# Side-chain edits at a nanobody interface with a bacterial DUF86 protein

Target, a bacterial DUF86 domain-containing protein: MYKRKASERLLQELIEAAIDINTHIIVQTGNMAPDDYFESFIDAGRLNIISMEFAEKLAPSAGLRNRLVHEYDSLEHEMVLTFARMAQGLYPLYVKAIEDYLTGSSK

Starting nanobody (VHH): QVQLVETGGGLVQPGGSLRLSCTASGFGLYILIMTWYRQAPGKQRELVAVIEPDGGTTNYTDSVRGRFTISRDNTKNMVYLQMNSLKPEDTAVYYCNVLFYESWGQGTQVTVSS

This is the structural model for those sequences.
Amino acid sequence: MYKRKASERLLQELIEAAIDINTHIIVQTGNMAPDDYFESFIDAGRLNIISMEFAEKLAPSAGLRNRLVHEYDSLEHEMVLTFARMAQGLYPLYVKAIEDYLTGSSK
Amino acid sequence: QVQLVETGGGLVQPGGSLRLSCTASGFGLYILIMTWYRQAPGKQRELVAVIEPDGGTTNYTDSVRGRFTISRDNTKNMVYLQMNSLKPEDTAVYYCNVLFYESWGQGTQVTVSS
């Protein structure tokens, strides 16, 4: 229980940071702000800040941040846990992709 | 700017069948986990069925297992819900969505009544 709560809070913070980074880069490159948090990932993919395939894998995490603390029926609970484990593996790769974008950008 | 459009609902007798369809605009569905939810009057929206991008990995809430089948056609950007052996308790507005996406289409009404 306690260890699970700490891990969930860290994941929530990572997701929120990624949304902020997505939005910041999108606006800084002269584009409209995303319509919602899910779209911040999709727009990052469309603009080649990260690959489109990777953006699409990460976009559902925008809805995950609010679901980690709620009780759900057994099916939705299974999906929340499954996606949270996948997201924990993906976010180090997200950081790397953003670092590569920032060091390779020639704007 | 993503839109999901559900169709195929209607009035059907108990024991009957309906096939719901979902189309998307604004992005392709082929690499996303897709879902069907339903919302009965006065109830919260509940997850009914899930399908992974490969089209072969599915899951269902217990109340519909064995009666409902979710499927997808990635070449047409379509997701389907085949509903068999319908019961009055299946009466609801049905919504498709991408997993955890927080915006919803209008849904399609399914009414099971004699």

The site was mostly helical. The binder's CDR3 lay across target P60, G63, L64, M79, V80 and F83 and reached F38, while CDR1 faced the acidic E53 and E56. CDR2 and the framework met target L75 and E76.

All structures and outcomes here reflect how a prediction model saw the interface, and none came from an experiment. Residues are numbered sequentially along each chain, not by an antibody scheme. Every edit was made in the binder, and each variant was built on and compared with the reference, the best design up to that point.

## L99P and F100Y

In CDR3, L99 touched target M79, and F100 sat among P60, G63, L64, R67, M79, V80 and F83. The variant scored far below the reference. No reliable binding pose was predicted. Proline may have distorted the loop, or the tyrosine hydroxyl may have suited the largely nonpolar pocket poorly.

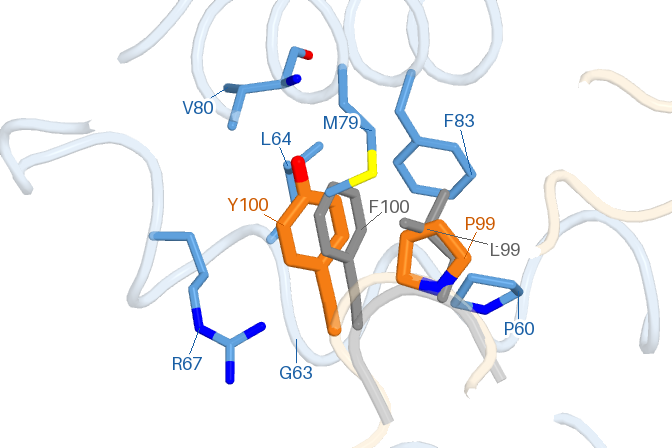
L99P and F100Y near target P60, L64, M79 and F83, with old side chains gray, new ones orange and target residues blue. The close-ups each come from a single predicted structure, whose polar contacts are dashed; some don't hold up in repeat predictions, and the text doesn't count them.

## I31N and Y101L

I31 in CDR1 lay against target E53 and E56, while Y101 in CDR3 touched F38 and hydrogen-bonded to D36. The calculation rated this variant level with the reference, which was kept. N31 hydrogen-bonded to E56, and L101 retained only F38. One polar contact may have offset the loss of another.

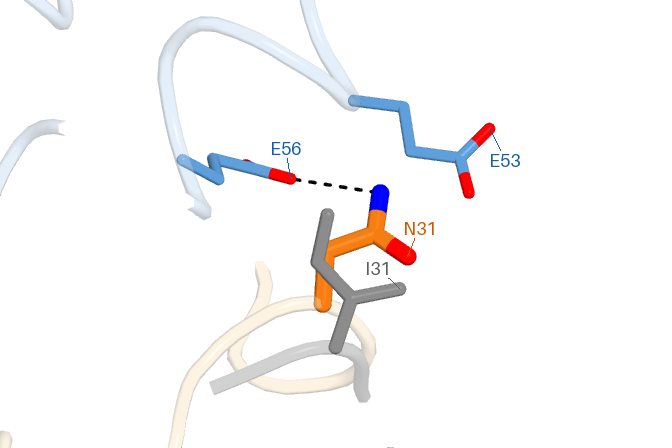
I31N beside target E53 and E56.

## V50I and E102L

V50 in CDR2 contacted target L75 and M79. E102 in CDR3 touched G63, hydrogen-bonded to N66 and formed a salt bridge with R67. The calculation strongly disfavored the pair. The binder could not be placed with confidence, so crowding at position 50 and lost polar contacts at 102 both remained possible causes.

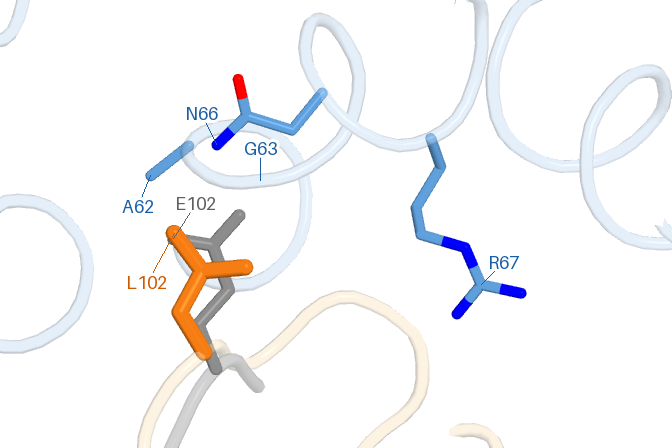
E102L near target G63, N66 and R67.

## I31V and Y101H

These edits shortened I31, next to target E53 and E56, and replaced Y101, the partner of D36 and F38. The variant scored above the reference, and both edits were carried forward.

V31 added target K57 to its contacts, and H101 kept F38 without the D36 bond. Binder V2 gained target E39 and I42, and the G28 backbone hydrogen-bonded to E56, although L32 left E56 and F100 left P60. The smaller side chains may have let the binder settle differently, but neither could be credited alone.

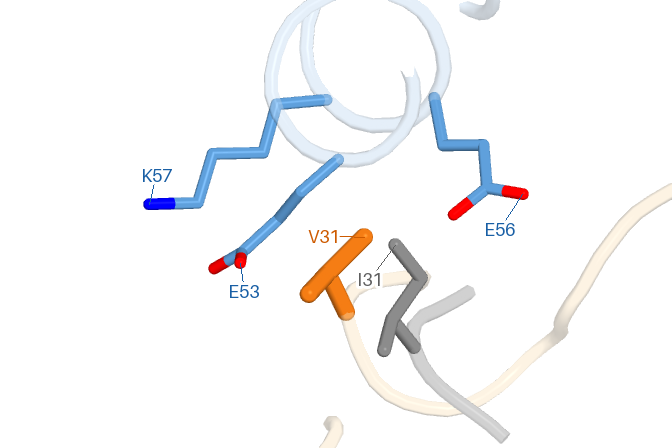
I31V with target E53, E56 and K57.

## S103E

S103 in CDR3 hydrogen-bonded to target D36. With glutamate there, the variant scored about the same as the reference and was not adopted. E103 put a negative charge near D36, an apparent repulsion that carried no clear cost, perhaps because the side chain could turn toward solvent.

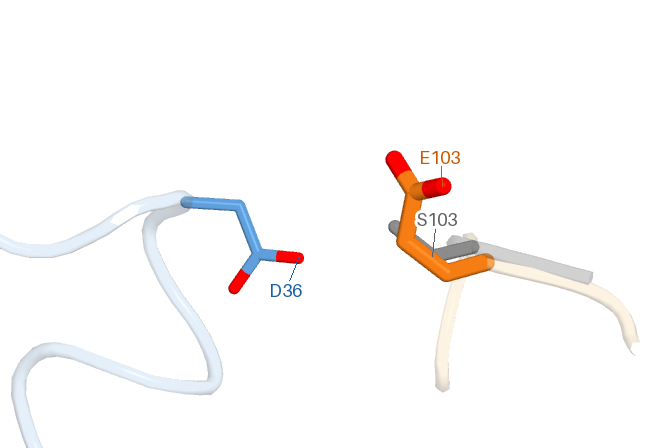
S103E next to target D36.

## H101L

H101 rested against target F38. Its replacement by leucine was disfavored by the calculation. L101 still reached F38, but binder S103 lost its hydrogen bond to D36. In this reference, histidine may have positioned the end of CDR3 better than leucine did.

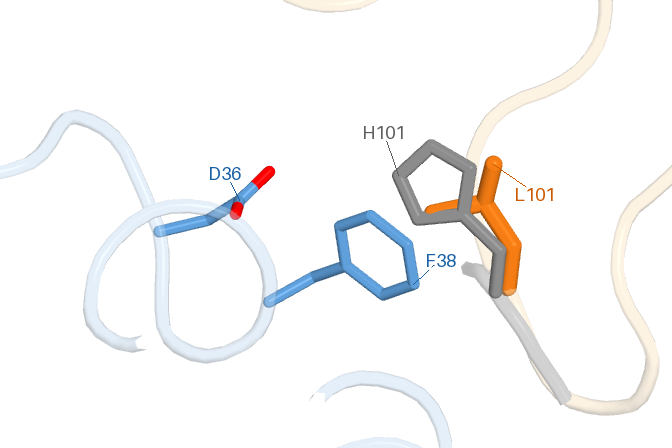
H101L near target D36 and F38.

## V31E and H101Y

V31 contacted target E53, E56 and K57, and H101 contacted F38. The calculation showed no clear preference, so the reference stood.

E31 kept those neighbors and made a backbone hydrogen bond to E56, but brought like charge close to E53. Y101 stayed on F38. The V2 and G28 contacts gained earlier disappeared, while binder L32 and F100 regained target E56 and P60, respectively. These shifts may have balanced out.

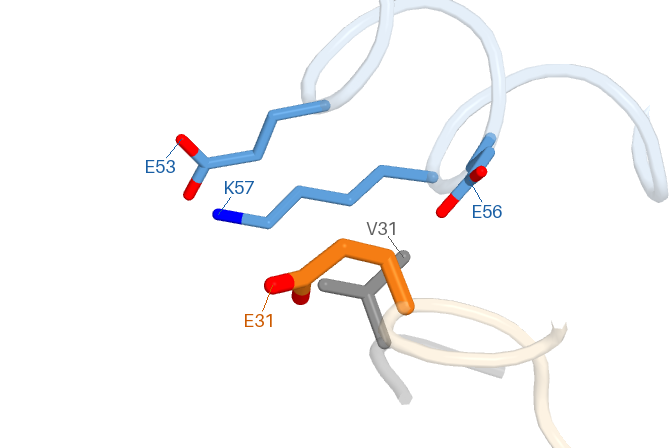
V31E among target E53, E56 and K57.

## F100Y

F100 occupied the pocket formed by target G63, L64, R67, M79, V80 and F83. Tyrosine, now introduced alone, scored below the reference. Y100 hydrogen-bonded to the backbone of M79 and V80 but no longer touched L64. The salt bridge from binder E102 to target R67 was lost, as was the contact from V50 to L75. The added hydrogen bonds apparently did not compensate for a poorer fit.

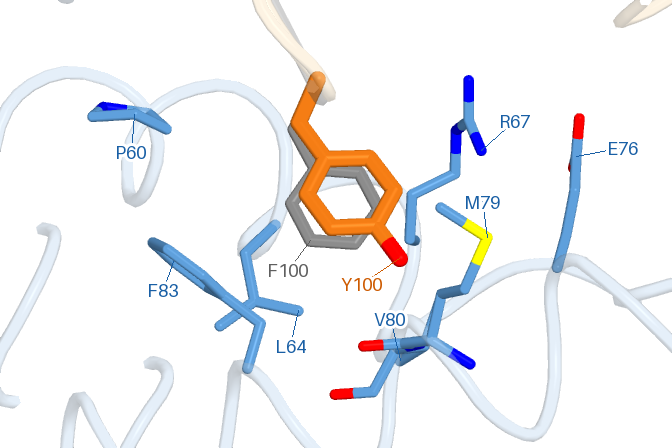
F100Y with target L64, R67, M79, V80 and F83.

## Y30L and E102L

Y30 in CDR1 touched and hydrogen-bonded to target E53, while E102 engaged G63, N66 and R67. The calculation disfavored this combination. L30 made no consistent target contact, L102 kept only G63, and binder V50 lost target L75. Removing polar partners from two places probably contributed, though the share of each edit was unresolved.

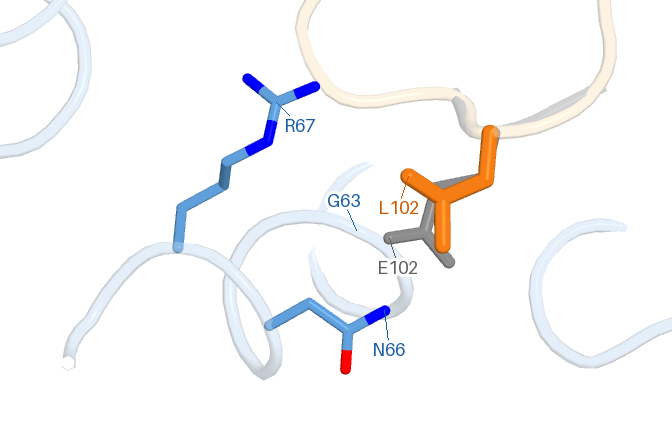
E102L beside target G63, N66 and R67.

## F100L

This edit exchanged the ring of F100, set among target G63, L64, R67, M79, V80 and F83, for a branched aliphatic side chain. The calculation favored it, and the variant became the reference.

L100 gained target P60, gave up M79 and kept the rest. Framework Y37 hydrogen-bonded to target E76, while binder E102 lost its bonds to N66 and R67, which were evidently dispensable here. Leucine probably fitted between the helices more easily than either aromatic residue.

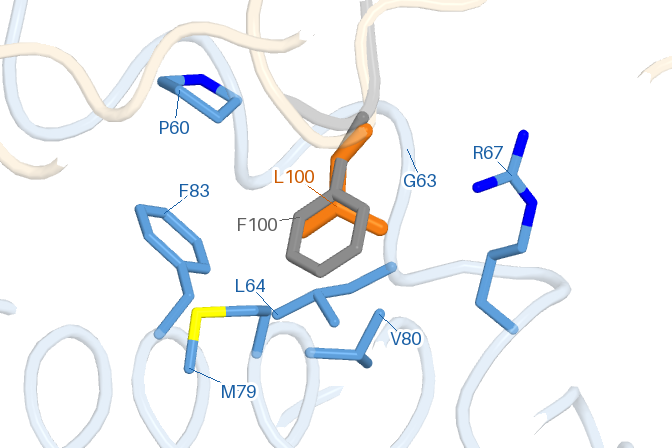
F100L amid target P60, G63, L64, R67, V80 and F83.

## G26N and F27L

In CDR1, the G26 backbone hydrogen-bonded to target R46, and F27 touched I42. The variant scored above the reference, so both edits were retained.

N26 only grazed target I42, R46 and M52, and L27 lay against E56. Binder Q1 gained contact and a hydrogen bond with target D35, while V2 lost its packing against E39. A rearrangement of CDR1 and the nearby N-terminus was a plausible cause, though the two edits were not tested separately.

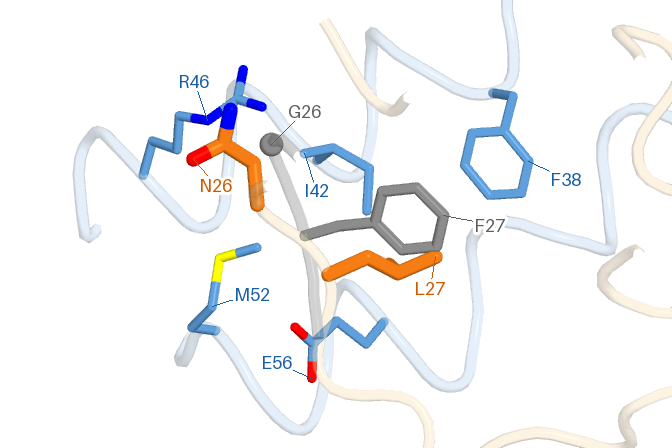
G26N and F27L near target I42, R46, M52 and E56.

## L99W

L99 touched target M79. Tryptophan in its place scored below the reference. W99 reached M79, V80 and F83 and hydrogen-bonded to E76, but binder E52, V98 and L100 lost target M79, P60 and V80, respectively. Despite new contacts from binder N26 and V98 to target R46 and F38, the large ring appeared to gain its surface at its neighbors' expense.

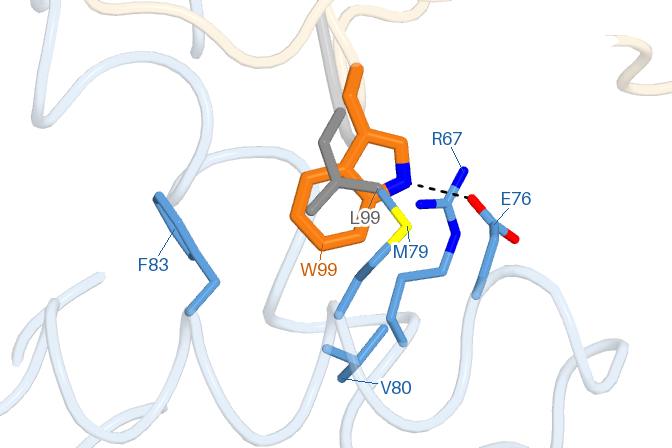
W99, from the L99W edit, with target E76, M79, V80 and F83.

## Y30W and L99Y

Y30 made only marginal contact with target E53 in this reference, and L99 lay on M79. The result was far below the reference. W30 remained marginal, while Y99 spread over M79, V80 and F83 and hydrogen-bonded to the V80 backbone. Binder Q1 lost packing with target D35, Y37 its bond to E76, and V50 its contact with L75. Bulk at 99 may again have displaced the binder, although W30 could have contributed.

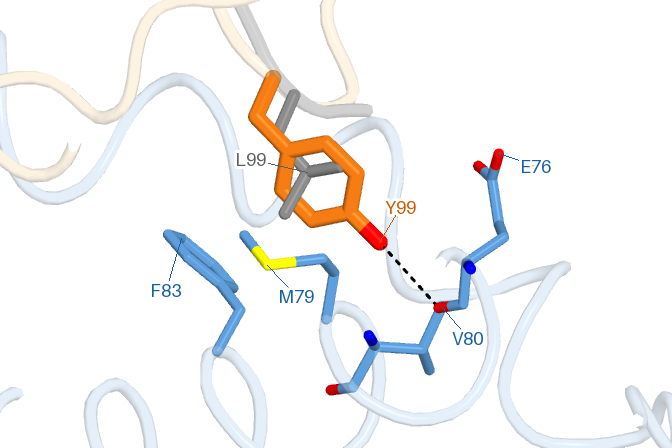
L99Y near target E76, M79, V80 and F83.

## Y30R and L99E

Charged residues replaced Y30, at the fringe of target E53, and L99, on M79. This variant was disfavored by the calculation. R30 formed a salt bridge with E53, and E99 lay against P60, M79 and F83. Binder L47 gained target M79, but Y37, E52 and V98 lost E76, M79 and P60, respectively. The cost of a carboxylate on a nonpolar surface may have outweighed the new salt bridge.

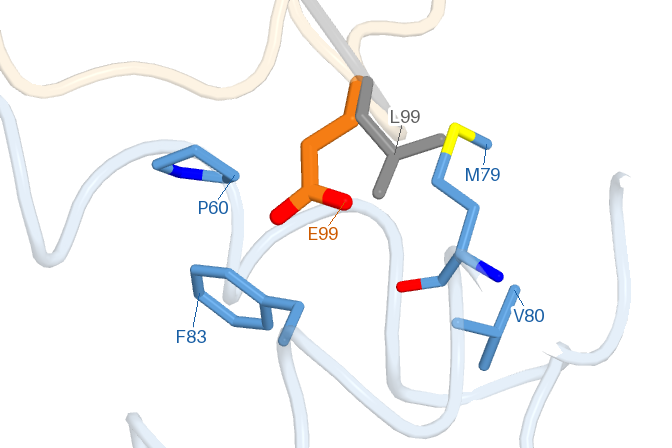
L99E against target P60, M79 and F83.

## L100F

L100 contacted target P60, G63, L64, R67, V80 and F83. Restoring phenylalanine put the variant below the reference. F100 made a backbone hydrogen bond to R67 but lost P60. Binder N59, V98 and L99 gained contacts, yet Y37 lost target E76, E52 lost M79 and V98 lost P60. The result supported the inference that this pocket suited the smaller leucine.

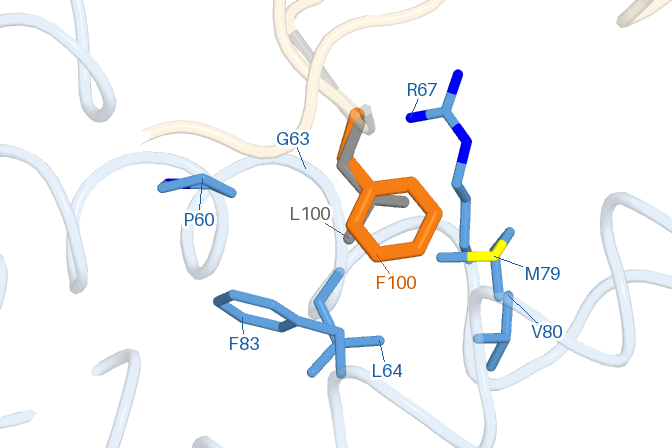
L100F with target P60, L64, R67, V80 and F83.

## V31L

V31 sat against target E53, E56 and K57. The calculation disfavored the longer leucine. L31 kept E53 and K57 but lost E56, while binder E102 gained target G63. Every other residue tried at 31 had touched E56, so leucine's shape may have been a poor match for this spot.

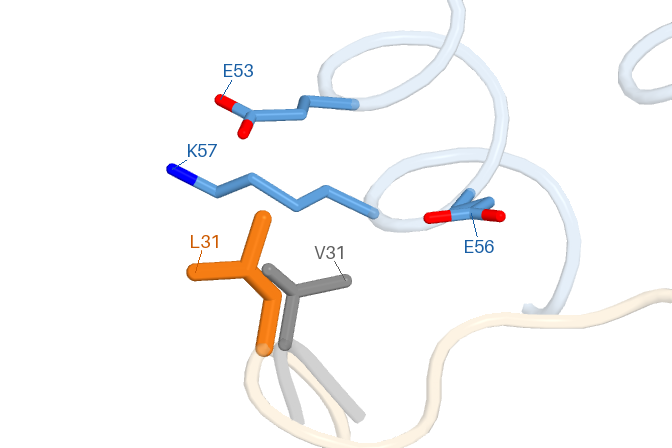
V31L beside target E53, E56 and K57.

## Y30H and L32M

In CDR1, Y30 brushed target E53 and L32 touched P60. The variant scored on a par with the reference and was not carried forward. H30 stayed at the edge of E53, M32 contacted E56 instead of P60, and the binder's N26 backbone hydrogen-bonded to target R46. The exchanged contacts seemed to be of similar value.

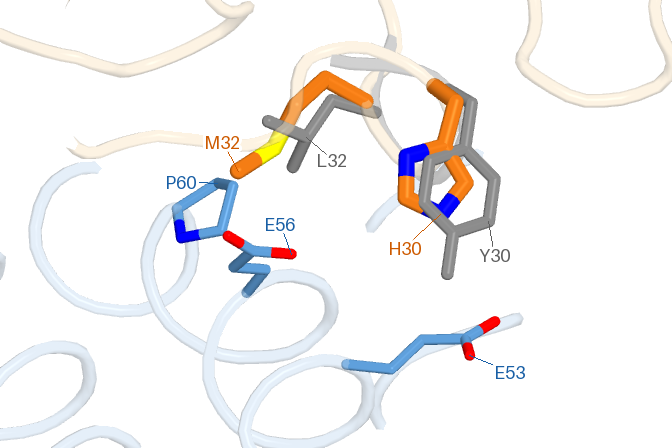
Y30H and L32M near target E53, E56 and P60.

## Y30L and L100F

Y30 had slight contact with target E53, and L100 filled the pocket between P60, L64, V80 and F83. Together, the edits scored below the reference.

L30 had no persistent partner, while F100 kept all of leucine's contacts and added M79. Binder N26 and N59 gained hydrogen bonds and L32 moved from target P60 to E56, but V2 lost I42 and G28 lost its bond to E56. Since L100F had been disfavored alone, it could have accounted for the decline.

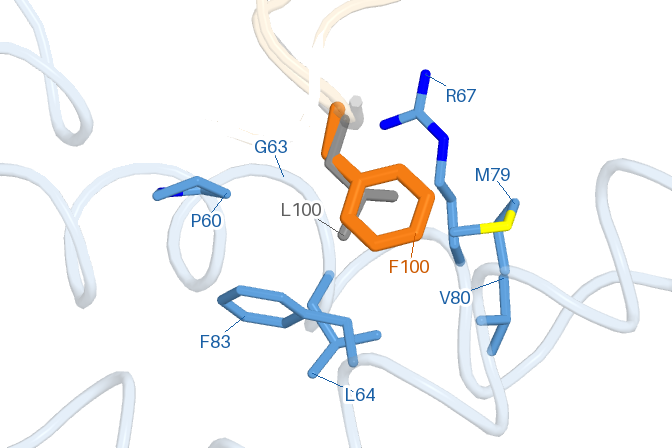
L100F among target P60, L64, M79, V80 and F83.

## The resulting design

The best design carried G26N, F27L, I31V, F100L and Y101H. It scored far above the starting nanobody, and its interface was predicted with confidence.

Final sequence: QVQLVETGGGLVQPGGSLRLSCTASNLGLYVLIMTWYRQAPGKQRELVAVIEPDGGTTNYTDSVRGRFTISRDNTKNMVYLQMNSLKPEDTAVYYCNVLLHESWGQGTQVTVSS

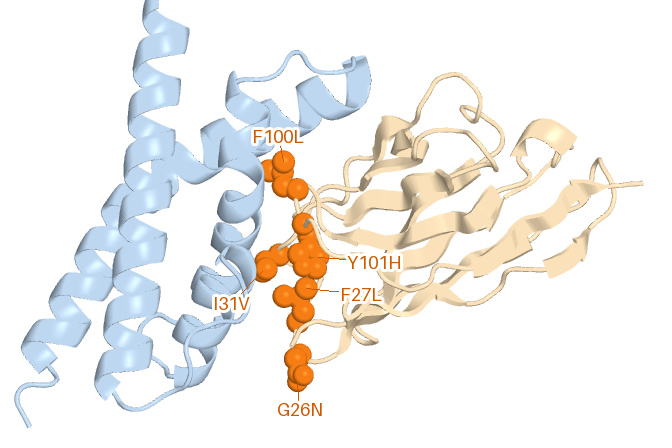
The whole final complex, with the target pale blue, the binder pale orange and side chains that differ from the start as orange spheres.

## What the predictions favor at this site

The predictions favored a moderate-sized nonpolar side chain in the pocket formed by target P60, G63, L64, R67, V80 and F83. At binder position 100, leucine was preferred to phenylalanine, and phenylalanine to tyrosine. No variant that replaced the neighboring L99 matched its reference. L99 shared target M79 with binder I33, V50 and E52, while L47, V50 and N59 covered L75 and Y37 hydrogen-bonded to E76.

Around this core, compact valine at binder position 31 suited target E53, E56 and K57 better than leucine, and histidine at 101 was preferred to leucine against F38. Binder L27 and the G28 backbone engaged target E56, though the benefit of L27 was not separated from that of N26. Binder Q1 and V2 extended the interface to target D35, F38, E39 and I42.

The calculations argued against aromatic rings at 99 and 100 and, less directly because the edits were paired, against proline or glutamate at 99 and leucine at 102. Added hydrogen bonds or a salt bridge did not ensure a better predicted interface. The favored side chains were those that appeared to fit while leaving the surrounding binder well seated.